# Fitting a nanobody to a Rikenellaceae receiver domain

A surface that mixes charged side chains with greasy ones poses a chemical problem: a binder must cover the nonpolar parts without stranding the charges beside them. The target here, a cyclic-phosphate processing Receiver domain-containing protein from Rikenellaceae, presents such a surface across helices and strands.

The target sequence, possibly one domain of the protein: MKTYKVLLDDYRNPEDVYYLTHDEVYLEQGWLVVRSFEELTANISGYYHRGAFPYLVSFDSAISTMHLSRDSGSVETFVEKTAVDCACWLAEYVAKYALELPEVRVHSSDDEAAKSILKVFDAFKEKK

The starting nanobody: QVQLVESGGGLVQPGGSLRLSCVDSRSLFSKSRKNWYRQAPGKERELVAALSLFGITKYADSVKGRFTISRDNAKNTVYLQMRDLKPEDTAVYYCNLFNYLLGELGPWGQGTQVTVSS

This is the structural model for those sequences.
């Protein structure tokens, strides 16, 4: 089965990220672009059920989407899903199916969210 | 049956402290993002603090430096330690778990009232 790379970014394509980072990996083919927690989870899980799993995931640290959620009591609550939530999802998915963790990059500037994303995967590797 | 039980609320003077607890007997507790929300009368329910599966915390700007989220996985319990309480912290406080693999919050409990009044 083919393997692929994932770019999680709410508006950029790999070429745009090359412009920002000067890392030639972003000029390579084989990128799947996802724009949200929902797109990330649906696409990675969907491709896994078809026999493919990514070997590289590149995170934008600034991902934040708000989703209106209504429980059985009709309480409406906005649920924020961030890049850290995406990282946690990927770690849990890898653990659930006993997969190999993809190489992880953060293609945004150094900030607290970027450090938090990397800490998720450092903590995951230590639990192994 | 109610699966989430919040406790530890009460009436406190400004500058006071309270520690809220939330017990969830469900088996997915250790694999979820733990959250504290609050809702004041006439306002939307808002996130106050979150604790990721791997220990990453996030706080609302209004509570940073005053509130601390923590957990005890052996007791299926999440805590909110509140210090330097202010009248604007008056609300019903709810815990909730976000299941990463399902991408959803679980059902809400009844909450615990915190009232900060001189």
């Amino acid at each position: 089965m083919k393997t692929y790379k994932v770019l999680l970014d709410d508006y950029r394509n790999p070429e745009d990220v090359y412009y920002l980072t000067h890392d030639e990996v972003y000029l390579e083919q084989g990128w799947l672009v996802v724009r949200s927690f929902e797109e990330l989870t649906a696409n990675i899980s969907g491709y896994y059920h078809r026999g493919a799993f990514p070997y590289l995931v590149s995170f934008d640290s600034a991902i934040s989407t708000m989703h209106l959620s209504r429980d059985s009591g009709s309480v409406e609550t906005f649920v924020e899903k961030t890049a850290v939530d995406c990282a946690c999802w990927l770690a849990e998915y890898v653990a659930k199916y006993a997969l190999e963790l993809p190489e992880v990059r953060v293609h945004s500037s150094d900030d607290e969210a970027a450090k938090s994303i990397l800490k998720v995967f450092d903590a995951f590797k230590e639990k192994k | 049956q109610v699966q989430l039980v919040e406790s530890g609320g009460g009436l406190v003077q400004p500058g006071g402290s309270l520690r809220l607890s939330c017990v969830d007997s469900r088996s997915l507790f250790s694999k979820s993002r733990k959250n504290w929300y609050r809702q004041a009368p006439g306002k939307e329910r808002e996130l106050v603090a979150a604790l990721s599966l791997f220990g990453i915390t996030k706080y609302a700007d209004s509570v940073k430096g005053r509130f601390t989220i923590s957990r005890d996985n052996a007791k299926n319990t999440v805590y909110l330690q509140m210090r330097d309480l202010k009248p604007e912290d008056t609300a019903v406080y709810y815990c909730n778990l976000f299941n990463y693999l399902l991408g959803e919050l679980g059902p809400w409990g009844q909450g615990t009232q915190v009232t900060v009044s001189s």

Structures and effects on binding are all predictions from modelled interfaces, not measurements. Numbering runs sequentially along each chain, without an antibody scheme. Every change is made in the binder, and each mutant is built from and compared with the running best, initially the starting nanobody.

## The loops facing the helices

What happens on changing serine 52 to glycine, isoleucine 56 to methionine and tyrosine 100 to asparagine? In CDR2, the serine grazes the target's Cys88 and the isoleucine rests on Val84, Ser116 and Lys119; in CDR3, the tyrosine covers its Asp85, Cys88 and Trp89. The mutant ranks far worse. No reliable pose emerges, though losing the broad ring is a plausible cause.

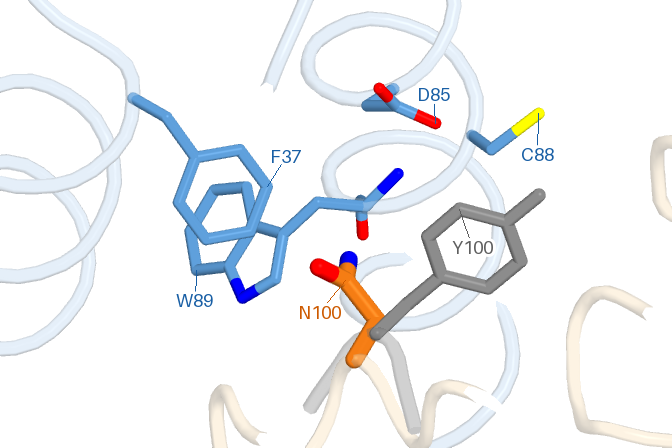
Tyrosine 100 to asparagine, overlaid on the earlier pose, with the old side chain gray, the new one orange and the target's Phe37, Asp85, Cys88 and Trp89 blue. These views use one predicted model apiece and draw its polar contacts as dashes; a bond that most other predictions lack is treated as absent in the text.

Does tyrosine 100 to asparagine fare differently alongside lysine 31 to tyrosine and phenylalanine 98 to methionine? The CDR1 lysine brushes the target's Glu92, and the CDR3 phenylalanine lies against Phe37, Val79 and Lys81. Binding is predicted to be much weaker. The placement is uncertain, and the new CDR1 ring apparently cannot replace those removed from CDR3.

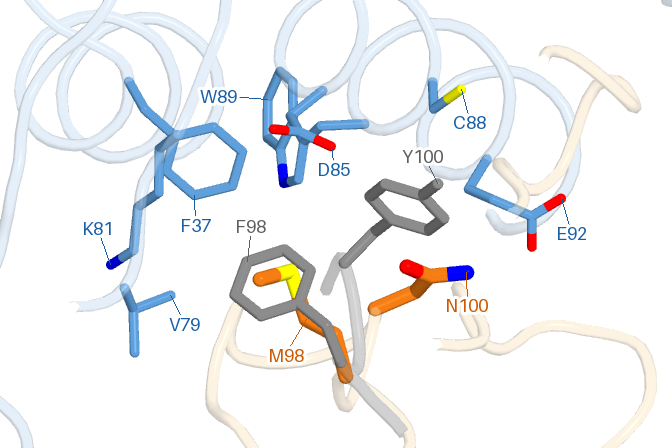
Tyrosine 100 to asparagine and phenylalanine 98 to methionine, overlaid on the earlier pose near the target's Phe37, Lys81 and Trp89.

What about lysine 31 to arginine, keeping the charge near the target's Glu92, with tyrosine 100 to aspartate over Asp85, Cys88 and Trp89? The pair is predicted to be very harmful. Without a dependable pose the reason is conjecture, but aspartate would cover little and could repel the target's Asp85.

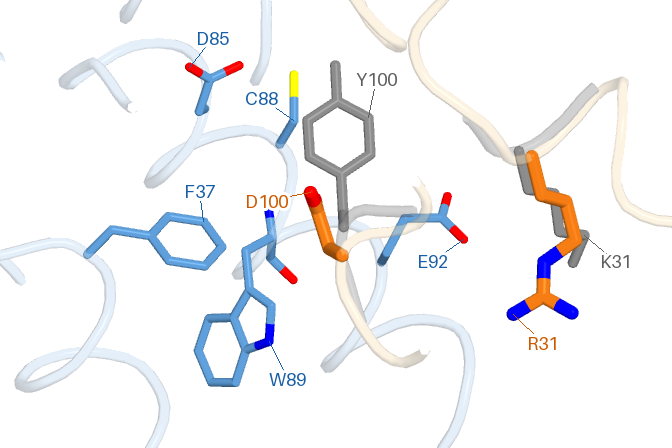
Tyrosine 100 to aspartate and lysine 31 to arginine, overlaid on the earlier pose near the target's Asp85, Trp89 and Glu92.

## CDR2 and the flank of CDR3

How does the interface respond to serine 52 to asparagine, phenylalanine 54 to tyrosine and glycine 103 to aspartate? The serine skims the target's Cys88, the phenylalanine sits among Cys88, Ala91, Val120, Ala123 and Phe124, and the glycine's backbone hydrogen-bonds to Lys81. This mutant is predicted to bind more tightly and becomes the running best.

The binder's Asn52 now presses on Cys88, while its Tyr54 keeps the ring's contacts and adds a hydrogen bond to Glu92. Its Asp103 forms a salt bridge with Lys81, despite approaching the like-charged Glu38. The new polar pairings probably help, but no single change can take the credit.

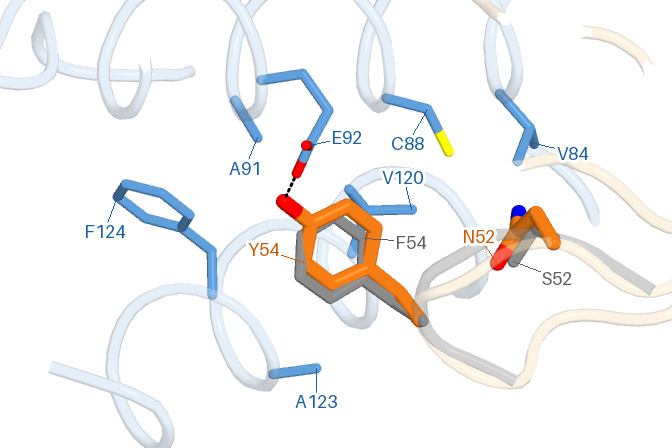
Phenylalanine 54 to tyrosine and serine 52 to asparagine, with the target's Cys88, Glu92, Val120 and Phe124.

What follows from isoleucine 56 to valine and leucine 105 to valine? The isoleucine now touches the target's Val84 and Lys119, and the leucine meets Val79. Together they are predicted to improve binding, and both are carried forward. The binder's Val56 keeps its partners and regains Ser116, while its Val105 only skirts Ser69, Arg70 and Val79. Smaller side chains may let the loops settle closer.

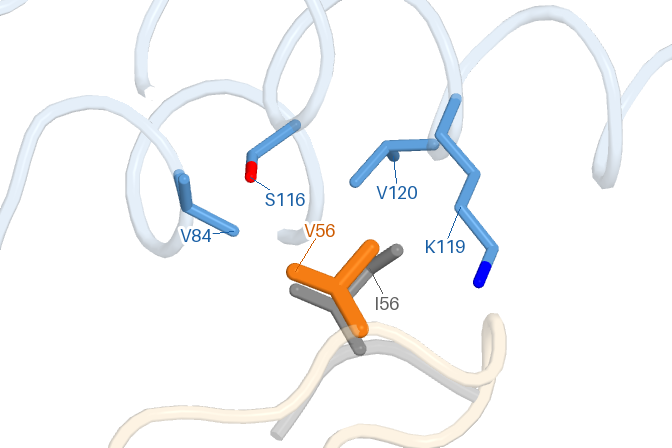
Isoleucine 56 to valine beside the target's Val84, Ser116, Lys119 and Val120.

Would phenylalanine 98 to alanine with leucine 101 to isoleucine suit the site? The ring leans on the target's Lys81, and the leucine on Glu92, Tyr93 and Lys96. These changes are predicted to destabilize the complex severely. No convincing pose results; alanine may leave a gap, and isoleucine's branching near the backbone may fit poorly.

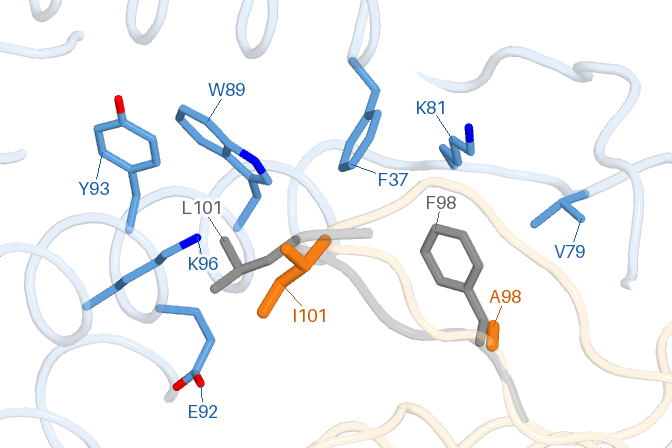
Leucine 101 to isoleucine and phenylalanine 98 to alanine, overlaid on the earlier pose near the target's Lys81, Glu92 and Tyr93.

What do glycine 55 to asparagine and glycine 106 to arginine do? The first glycine's backbone hydrogen-bonds to the target's Lys119, and the second lightly touches Asp71. They are predicted to be harmless but bring no clear gain, so neither is kept. The backbone bond survives and the arginine finds no steady partner, suggesting that the added side chains contribute little.

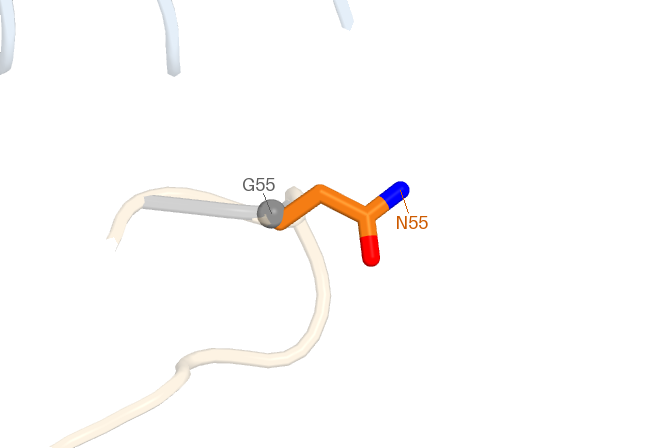
Glycine 55 to asparagine, with no target residue close enough to be drawn.

## Charged and aromatic positions

Can a positive charge move between loops, through arginine 33 to asparagine and leucine 53 to arginine? The CDR1 arginine forms a salt bridge with the target's Asp85 and hydrogen-bonds to the backbone of Glu80. The leucine contacts Cys88 and Glu92, its backbone bonding to Lys127. The move is predicted to impair binding greatly. The pose is unresolved, but asparagine lacks the charge and reach that the original pairing probably needs.

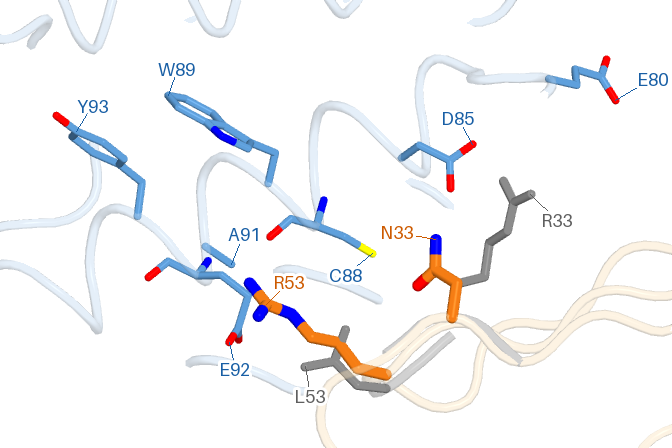
Arginine 33 to asparagine and leucine 53 to arginine, overlaid on the earlier pose near the target's Glu80, Asp85 and Glu92.

How does tyrosine 100 to leucine fare alone? The tyrosine now spans the target's Phe37, Asp85, Cys88 and Trp89 and hydrogen-bonds to Asp85. The mutant is predicted to bind far more weakly. Leucine still touches Phe37 and Asp85 but loses Cys88, Trp89 and the hydrogen bond. Being hydrophobic seems insufficient here without the ring's breadth and hydroxyl.

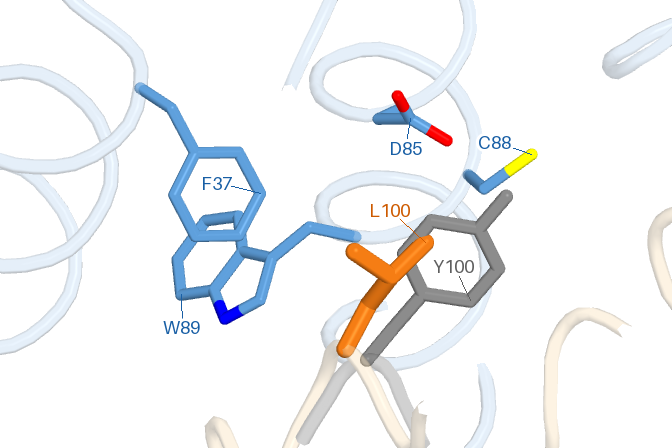
Tyrosine 100 to leucine among the target's Phe37, Asp85, Cys88 and Trp89.

What of glutamate 104 to arginine, at a CDR3 position with no steady target contact? It ranks far worse, with no trustworthy pose. The contacts do not explain this, although repulsion from the target's nearby Arg70 is conceivable.

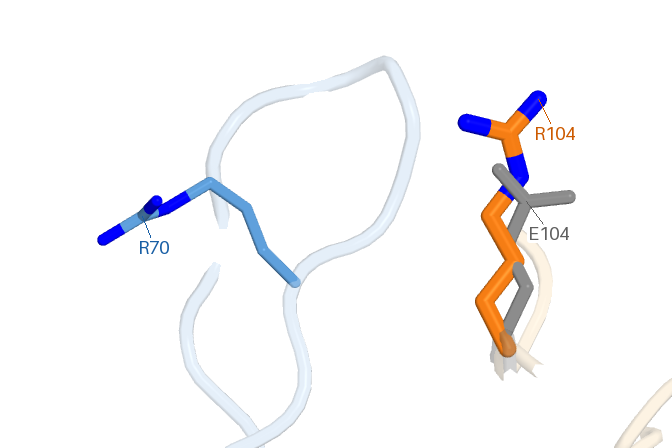
Glutamate 104 to arginine, overlaid on the earlier pose near the target's Arg70.

How do tyrosine 54 to isoleucine, phenylalanine 98 to glutamate and leucine 101 to isoleucine combine? The tyrosine fills the patch around the target's Val120 and bonds to Glu92, the phenylalanine touches Lys81, and the leucine meets Glu92, Tyr93 and Lys96. A large loss of binding is predicted. No firm pose appears, perhaps because too much fitted surface disappears with the rings.

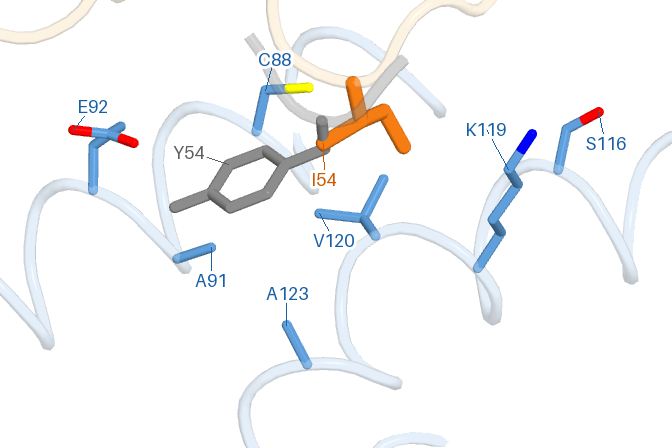
Tyrosine 54 to isoleucine near the target's Cys88, Ala91, Glu92, Val120 and Ala123.

And asparagine 52 to serine, leucine 53 to phenylalanine and tyrosine 100 to aspartate? All three original residues touch the target's Cys88, with the leucine also on Glu92 and the tyrosine on Phe37, Asp85 and Trp89. The combination is predicted to be strongly harmful. Its placement is unsettled, and losing the binder's Tyr100 could suffice to explain the result.

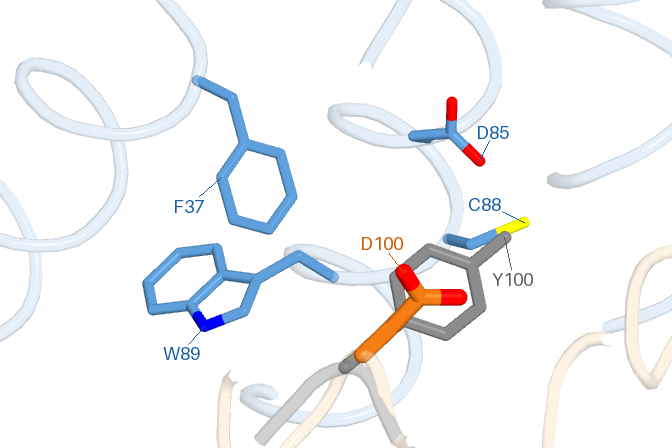
Tyrosine 100 to aspartate, overlaid on the earlier pose near the target's Phe37, Asp85, Cys88 and Trp89.

## The CDR2 turn and the base of CDR3

What does leucine 53 to proline do by itself? The leucine lies against the target's Cys88 and Glu92, with a backbone hydrogen bond to Lys127. Proline is predicted to stabilize the complex and joins the running best. It keeps only the backbone bond, so added contacts do not explain the gain. Its rigid ring may hold CDR2 in a shape that suits the target.

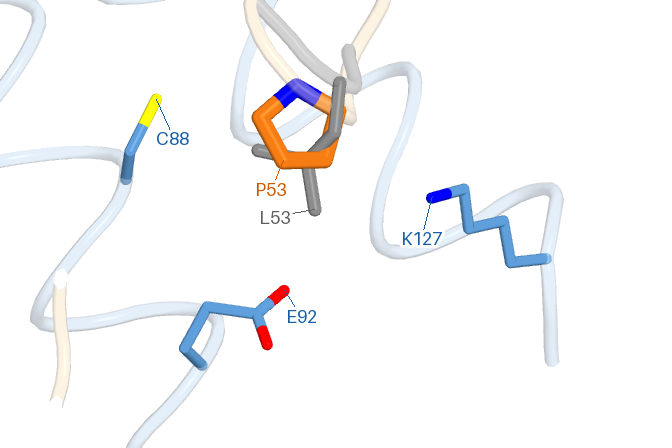
Leucine 53 to proline near the target's Cys88, Glu92 and Lys127.

What comes of lysine 31 to histidine, arginine 33 to aspartate and phenylalanine 98 to isoleucine? The lysine touches the target's Glu92, the arginine holds Glu80 and Asp85, and the phenylalanine meets Phe37 and Lys81. Predicted binding weakens sharply. The histidine gains a hydrogen bond to Glu92, but the aspartate faces Asp85, a likely repulsion, and the isoleucine shifts to Val79. The binder's framework residues Tyr37 and Arg45 also lose strand contacts, suggesting a displaced interface.

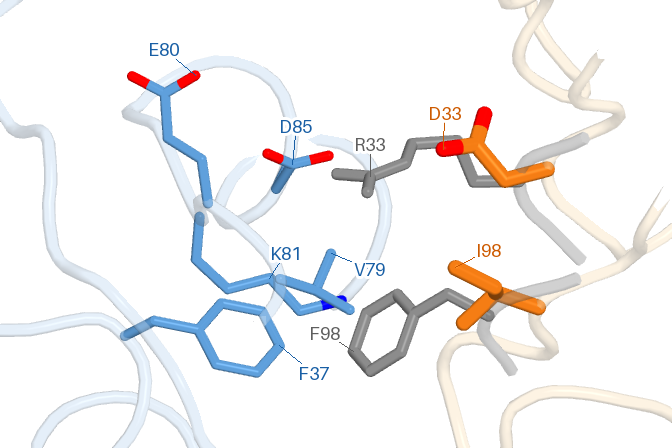
Arginine 33 to aspartate and phenylalanine 98 to isoleucine, with the target's Phe37, Val79, Glu80, Lys81 and Asp85.

How do branched side chains compare with rings, in tyrosine 54 to isoleucine and phenylalanine 98 to valine? The tyrosine stretches from the target's Cys88 and Glu92 to Phe124 and Lys127, and the phenylalanine contacts Phe37 and Lys81. This mutant ranks much worse. The isoleucine reaches only Lys119 and Val120, and the valine scarcely meets Lys81. Both appear too small for these spaces.

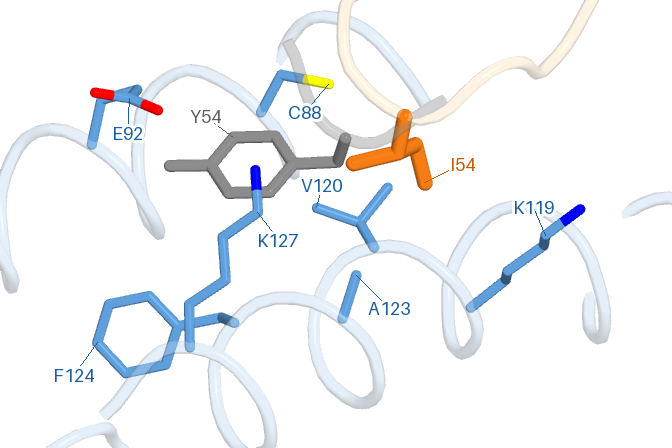
Tyrosine 54 to isoleucine near the target's Cys88, Glu92, Lys119, Val120 and Phe124.

What results from asparagine 52 to serine, phenylalanine 98 to leucine and tyrosine 100 to glutamate? The asparagine touches the target's Cys88, the phenylalanine Phe37 and Lys81, and the tyrosine Phe37, Asp85, Cys88 and Trp89. They are predicted to impair binding heavily. No pose is dependable, but glutamate would probably trade a close-fitting ring for repulsion from Asp85.

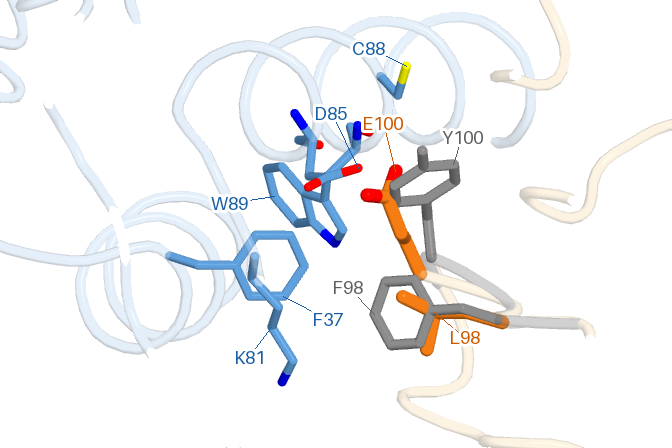
Tyrosine 100 to glutamate and phenylalanine 98 to leucine, overlaid on the earlier pose near the target's Phe37, Lys81, Asp85 and Trp89.

## The whole interface

The best design overall carries Asn52, Pro53, Tyr54, Val56, Asp103 and Val105. It ranks far better than the starting nanobody, and its interface is modelled with confidence.

Its sequence: QVQLVESGGGLVQPGGSLRLSCVDSRSLFSKSRKNWYRQAPGKERELVAALNPYGVTKYADSVKGRFTISRDNAKNTVYLQMRDLKPEDTAVYYCNLFNYLLDEVGPWGQGTQVTVSS

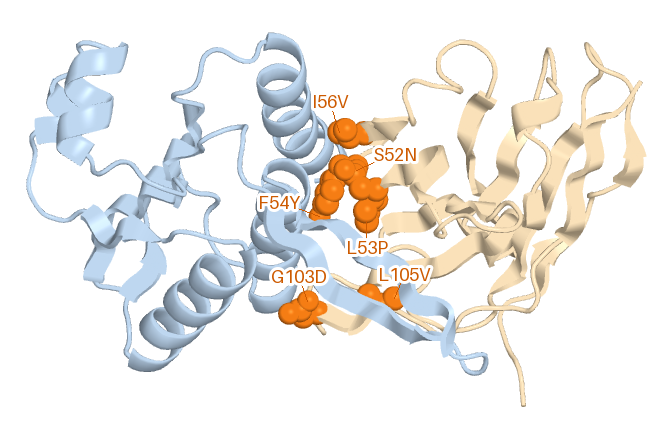
The final complex, with the target pale blue, the binder pale orange and side chains that differ from the start as orange spheres.

The predictions favor binder rings that cover nonpolar surface while bonding to a neighboring acid: Tyr100 over the target's Cys88 and Trp89 beside Asp85, and Tyr54 over Val120 and Phe124 beside Glu92. They also favor keeping the binder's Phe98 against Phe37 and Lys81 and its Arg33 paired with Asp85, though neither was changed alone.

Around these, the favored binder has a rigid proline at 53, compact valines at 56 and 105, asparagine at 52 and an acid at 103 facing the target's Lys81. Of these, only the proline's benefit is isolated. The predictions argue against replacing the interface rings with aliphatic or small polar side chains, placing acids near the target's Asp85, and putting arginine at binder position 104.